A glycine sits in a loop of the target, beside a helix, and with no side chain to cover it, its backbone lies open to a partner. The target is an ABM domain-containing protein from a marine metagenome, possibly just one domain of it, and the binder is a nanobody of 113 residues. Every structure and every effect on binding described here is computed, not measured.

Target sequence: MKYAVMTTWKHTTPIDWDDMKATITGLPVGTRIQWFEINEHNHGSFGTYASQEVYEDFKATIAAYRKEQIGSREIEMTMEAVGPIHVDVEN

Starting nanobody: EVQLVESGGGVVQPGGSLRLSCVASRITIRLNIMAWYRQTPGNQRDWLATIFGNGGTLYADSVKGRFTVSRDNAKNTVYLQMNSLRPEDTALYYCRDFTYGYWGQGTLVTVSS

Predicted complex (target, then binder):
Amino acid sequence: MKYAVMTTWKHTTPIDWDDMKATITGLPVGTRIQWFEINEHNHGSFGTYASQEVYEDFKATIAAYRKEQIGSREIEMTMEAVGPIHVDVEN
Amino acid sequence: EVQLVESGGGVVQPGGSLRLSCVASRITIRLNIMAWYRQTPGNQRDWLATIFGNGGTLYADSVKGRFTVSRDNAKNTVYLQMNSLRPEDTALYYCRDFTYGYWGQGTLVTVSS
């Protein structure tokens, strides 16, 4: 069963989207992550993982990555929601 | 059959060093996100270090400054250099491929006087 992870963040400096786009290789198979702009000082992410186990195994790496980003940029997580995906519809 | 095979574990005195290897077969790990974990009896596996396809590395606070993860793409191998070992580092050490979701079988490290 796929697993969802959604976050929002606030920050003093707007996100450099080109820099963010350049960073990602080798994510777990079946993983999709979308980063989106909310406004100049807030952004979000929506990710799906192939299962909760895939997310939980990757979770420590994600947490360490976030900690380094918070430490090097003035950015703070404002929300995190996680859970199993029961309905997945695509046209 | 895809395999990740860890080696290099053993018995070492406190303050000693070991280098673990994780050799992949039947997959190429060149761009994969690879990680090291360890496990003590009765506990879940603890994340230690991750290496990304671009060479970037991250470490758990408990091992930062003492452990170094690295990759040799020509040998299809990931390493964990462990320095200044402590008795609490005694554990079964596992290699993980996050991209395809494979685990190794583990190699035992015992740190004792």

Residues are numbered sequentially along each chain, not by an antibody scheme. The glycine is the target's G26, in a loop running from I24 to V29, and the helical side of the site extends from D57 to E68. Each candidate is made from the running best and compared with it.

## Candidate 1: T99L

The binder's T99, in CDR3, rests against the target's G26, hydrogen-bonds to its backbone, and pairs backbone to backbone with V29. With T99L, the model suggests, the binder may well bind less avidly, so the change is dropped. Leucine keeps the backbone pairing and leans on V29, while the binder's I33 picks up the target's T25, but the G26 contacts disappear. The likely cost is the threonine hydroxyl, which leucine cannot replace.

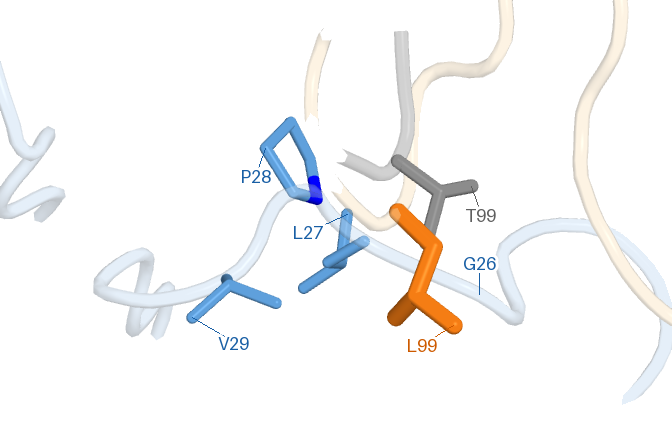
T99L near the target's G26, L27, P28 and V29, with the old side chain gray, the new one orange and target residues blue. Throughout, dashed lines are the polar contacts of just the one model drawn; the text follows the consensus of the predictions, so the two can differ.

## Candidate 2: I33L

In CDR1, I33 lies against the target's G26, L27 and F58. Predicted affinity after I33L is essentially unchanged, and isoleucine stays. Leucine meets the same residues and adds a backbone hydrogen bond to G26, without evident benefit. The two hydrophobic isomers seem to fill this space about equally well.

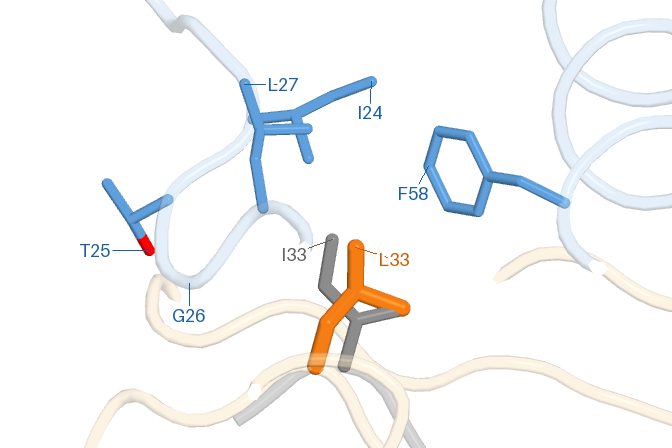
I33L beside the target's T25, G26, L27 and F58.

## Candidate 3: F98W

F98, in CDR3, presses against the target's helix at D57 and F58. The mutant F98W is classed as strongly affinity-reducing in the prediction and is discarded. The model cannot place this binder reliably, so there are no new contacts to read. The larger indole may simply be too bulky for the space.

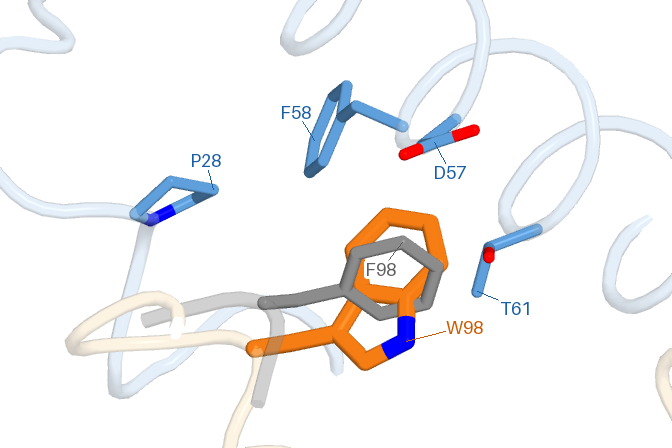
F98W with the target's P28, D57, F58 and T61.

## Candidate 4: F98M

The same phenylalanine, against the target's D57 and F58, now becomes methionine. With F98M, the binder is expected to bind more avidly, and this becomes the running best. M98 keeps the contact with F58 and gives up D57. Together with the tryptophan result, this suggests that a slim, flexible hydrophobic chain fits here more comfortably than a rigid ring.

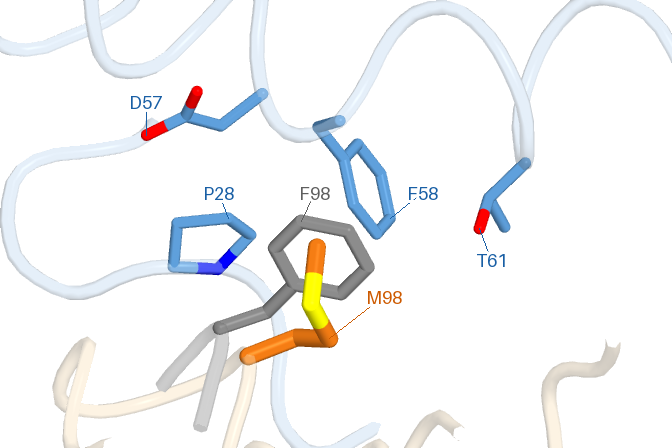
F98M with the target's P28, D57, F58 and T61.

## Candidate 5: G56H

G56, in CDR2, has no lasting contact with the target. Modelled affinity after G56H is improved, and the change is carried forward. The histidine hydrogen-bonds to the target's E68, while the binder's L58 loses its own contact with that residue. An imidazole can donate a hydrogen bond to a carboxylate, and this new polar link probably explains the gain.

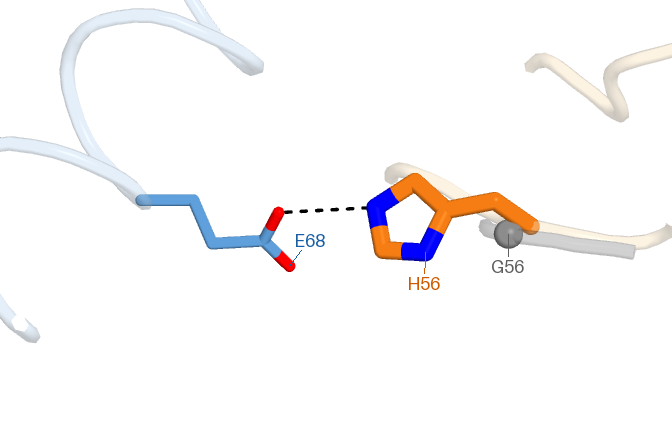
G56H and the target's E68.

## Candidate 6: G53D

G53, also in CDR2, only grazes the target's T25. The computed result classes G53D as affinity-neutral, so glycine remains. The aspartate settles against T25 and hydrogen-bonds to it. That bond may merely repay the cost of drawing a charged group out of water.

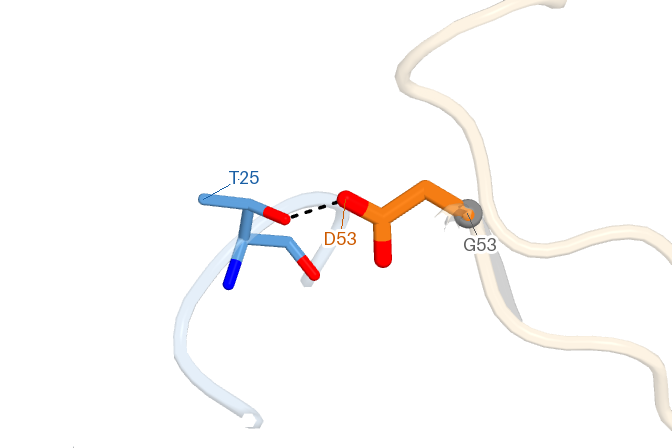
G53D and the target's T25.

## Candidate 7: N54V + R96F

N54, in CDR2, brushes the target's A22, T23 and T25, while R96, in CDR3, lies against the target's D57 and forms a salt bridge with it. With N54V + R96F, the binder is predicted to bind more avidly, and both changes enter the running best.

V54 remains peripheral, and F96 rests on D57 without the salt bridge. Elsewhere, the binder's F52 and H56 reach the target's T23 and the binder's L58 regains E68, while I33 leaves the target's L27 and F58. A closer seating of CDR2 may account for the gain, but neither change is tested alone, so neither can take the credit.

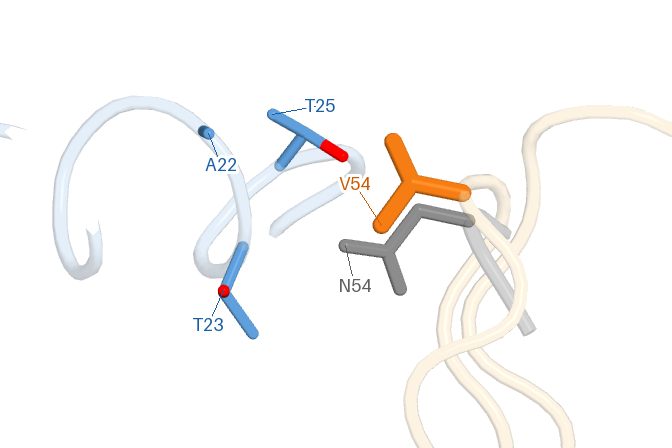
N54V near the target's A22, T23 and T25.

## Candidate 8: L31R

L31, in CDR1, makes only glancing contact with the target's G26. Predicted affinity after L31R is about the same, and the change is not kept. Arginine stays equally remote, which probably explains why such different chemistry matters so little.

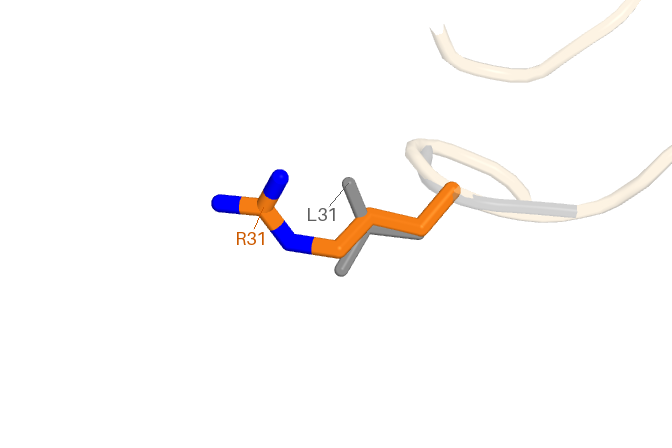
L31R, with no target residue close enough to be drawn.

## Candidate 9: L58Y

The binder's L58, in CDR2, lies along the target's helix at T61, A64, Y65 and E68. The model classes L58Y as affinity-reducing, so leucine is retained. Tyrosine reaches the target's Q69 with a hydrogen bond but loses T61, and the bond between the binder's H56 and E68 disappears. The longer ring appears to disturb its neighbour, costing more than it adds.

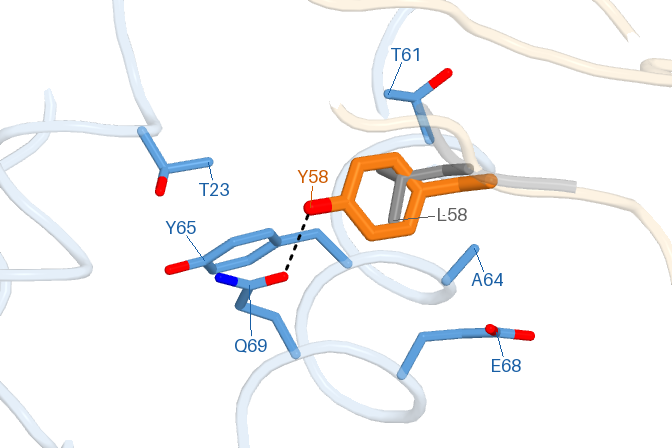
L58Y among the target's T61, A64, Y65, E68 and Q69.

## Candidate 10: T57L

The binder's T57, in CDR2, scarcely reaches the target's E68. With T57L, the binder is expected to bind far less avidly, and the change is rejected. No dependable binding arrangement emerges, and the contacts do not explain why. Threonine might help shape the stretch that holds H56 and L58 of the binder.

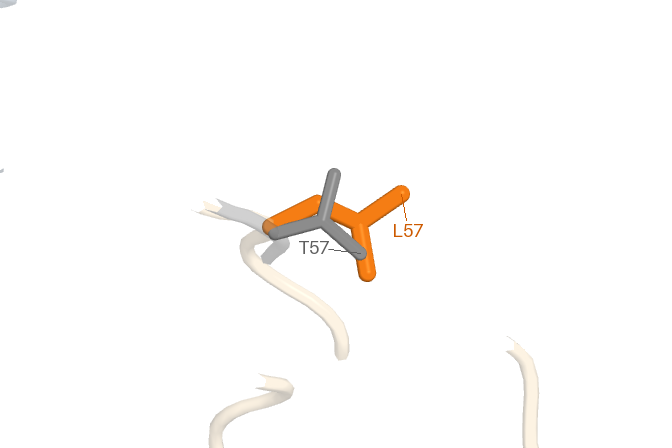
T57L laid onto the earlier design's pose, with no target residue close enough to be drawn.

## Candidate 11: F52W

F52, in CDR2, bridges the target's T23, I24 and T61. Computed affinity after F52W is roughly unchanged, and phenylalanine stays. Tryptophan additionally reaches the target's T25 and F58, and the binder's V54 meets T23. However, the salt bridge from the binder's D61 to the target's K67 is lost, and T99 no longer rests against G26. Local gains seem to be offset by losses elsewhere.

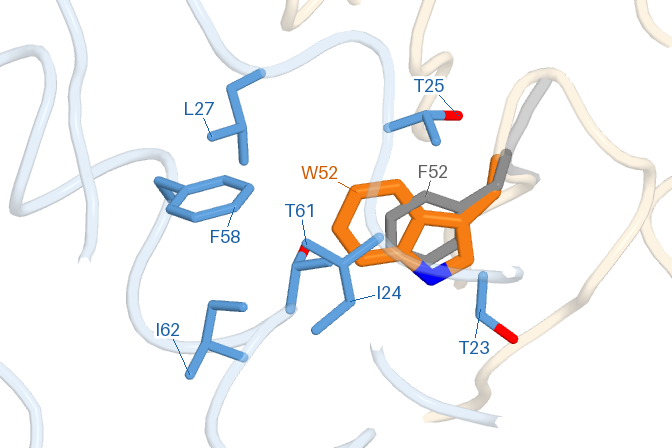
F52W among the target's T23, I24, T25, F58 and T61.

## Candidate 12: I33Q + F52Q

The binder's I33 now touches the target's T25 and G26, and F52 covers T23, I24 and T61. The mutant I33Q + F52Q is predicted to be strongly affinity-reducing and is set aside. The model finds no trustworthy placement for it. Polar amides probably substitute poorly for this hydrophobic surface, although the damage cannot be assigned to either change.

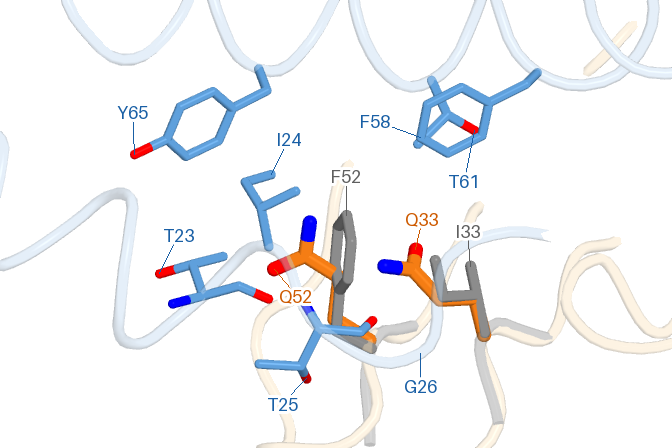
I33Q + F52Q laid onto the earlier design's pose, near the target's T23, I24, T25, G26 and T61.

## Candidate 13: Y100V

Y100, in CDR3, leans on the target's V29. With Y100V, modelled binding is much weaker, so tyrosine stays. Valine hardly reaches V29. Although I33 regains the target's F58, the binder's F52 loses T23 and I24, and H56 loses T23. These distant losses suggest that the tyrosine helps set how the whole nanobody sits.

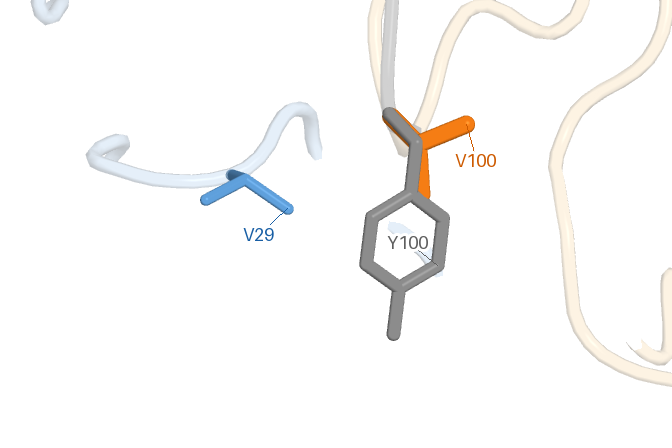
Y100V and the target's V29.

## Candidate 14: F52I + L58I

The binder's F52 touches the target's T23, I24 and T61, and its L58 touches T61, A64, Y65 and E68. Predicted affinity after F52I + L58I is greatly reduced, and neither change is kept. Both isoleucines miss T61, and I58 also misses E68. Hydrophobicity is preserved, so reach and shape are the likely problem, though the share of each change is unknown.

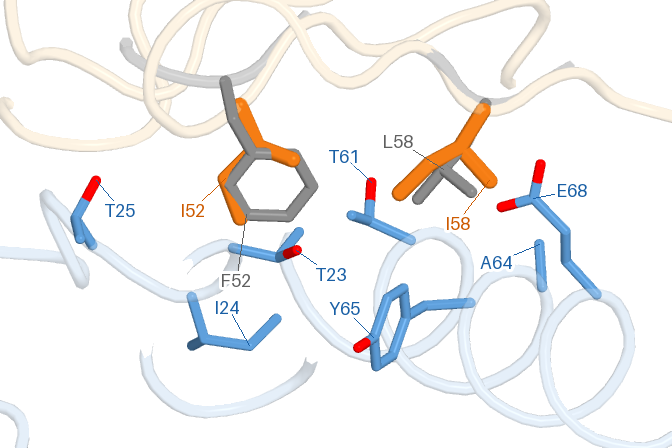
F52I + L58I with the target's T23, I24, T61, A64, Y65 and E68.

## Candidate 15: F96D

The binder's F96 rests on the target's D57. The prediction classes F96D as strongly affinity-reducing, and phenylalanine remains. The new carboxylate sits close to that of D57, making repulsion the likely cause. This fits the earlier designs, in which both a positive and a neutral side chain are accommodated here.

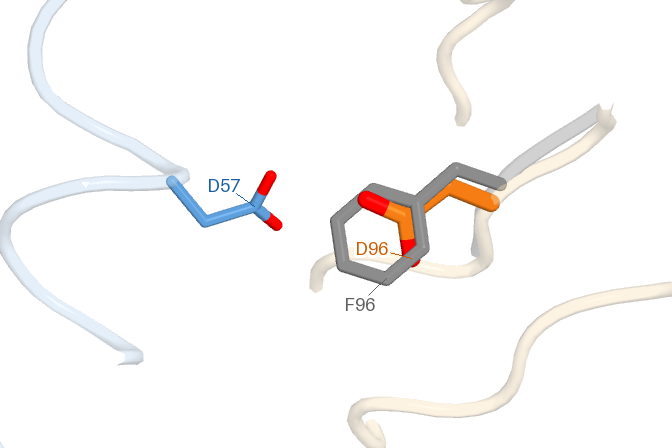
F96D and the target's D57.

## Candidate 16: Y100L

Y100, against the target's V29, now becomes leucine. With Y100L, the binder is expected to bind far less avidly, and the running best stands. Like valine, leucine only skims V29, and F52 and H56 again lose their hold on the target's T23, with F52 also leaving I24. The repeated pattern suggests that this position needs the length or flat face of the ring.

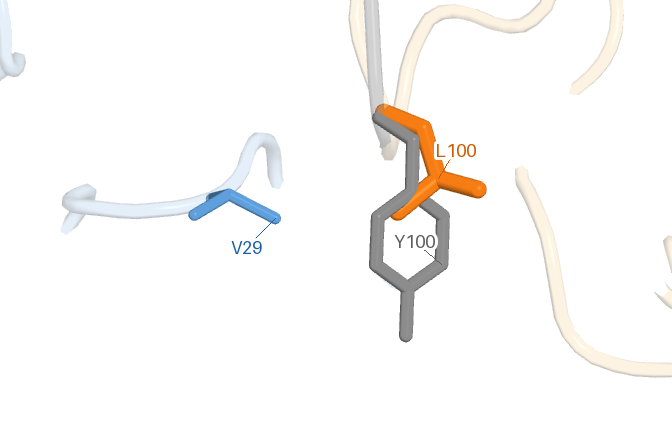
Y100L and the target's V29.

## Candidate 17: T99Y

The binder's T99 still hydrogen-bonds to the backbone of the target's G26 and V29, and lies against G26. Modelled affinity after T99Y is sharply reduced, so threonine stays. The binder shifts position, and Y99 touches G26 with none of the hydrogen bonds. Y100 loses V29, and the binder's D61 loses the target's K67. Tyrosine has a hydroxyl, but probably carries it too far out to stand in for threonine's.

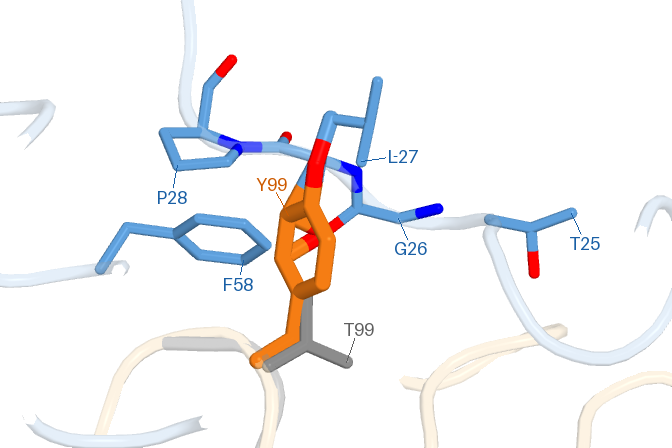
T99Y, with the old binder laid onto the new pose, near the target's T25, G26, L27, P28 and F58.

## The final design

The best design overall is candidate 7, which carries N54V + G56H + R96F + F98M. It is predicted to bind far better than the starting nanobody, and its interface is modelled with confidence.

Final sequence: EVQLVESGGGVVQPGGSLRLSCVASRITIRLNIMAWYRQTPGNQRDWLATIFGVGHTLYADSVKGRFTVSRDNAKNTVYLQMNSLRPEDTALYYCFDMTYGYWGQGTLVTVSS

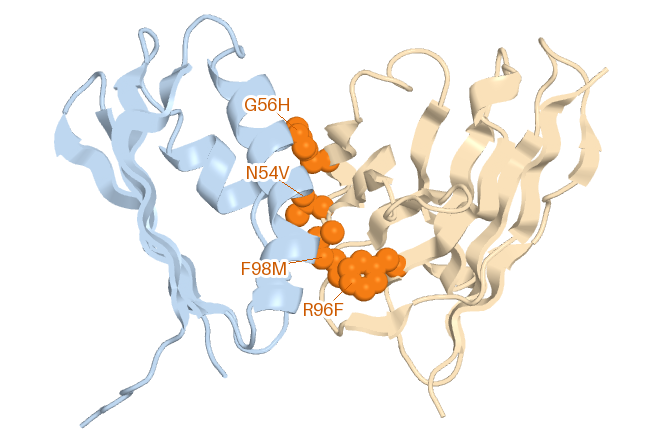
The whole final complex, with the target pale blue, the binder pale orange and the side chains that differ from the start as orange spheres.

Along the target's loop, the predictions favor a small hydroxyl-bearing residue at binder position 99 to meet the backbone of G26, tyrosine at 100 against V29, and isoleucine or leucine at 33. Between loop and helix, they favor an aromatic ring at 52, spanning T23, I24 and T61, and a flexible methionine at 98 against the target's F58.

Along the helix, they favor leucine at binder position 58 and histidine at 56 to bond with E68. Phenylalanine serves at 96, so a salt bridge to the target's D57 appears dispensable. Contacts from unchanged residues complete the interface: the binder's Y37 bonds to the D57 backbone, W47 covers A60, T61 and A64, T50 bonds to T61, and the binder's D61 pairs with K67.

The predictions argue against negative charge at binder position 96, larger side chains at 99, tryptophan at 98, tyrosine at 58, leucine at 57 and smaller aliphatic residues at 100. They also disfavor glutamines at 33 and 52 together, and isoleucines at 52 and 58 together. Above all, they favor side chains that fit their space while leaving the neighbouring contacts in place.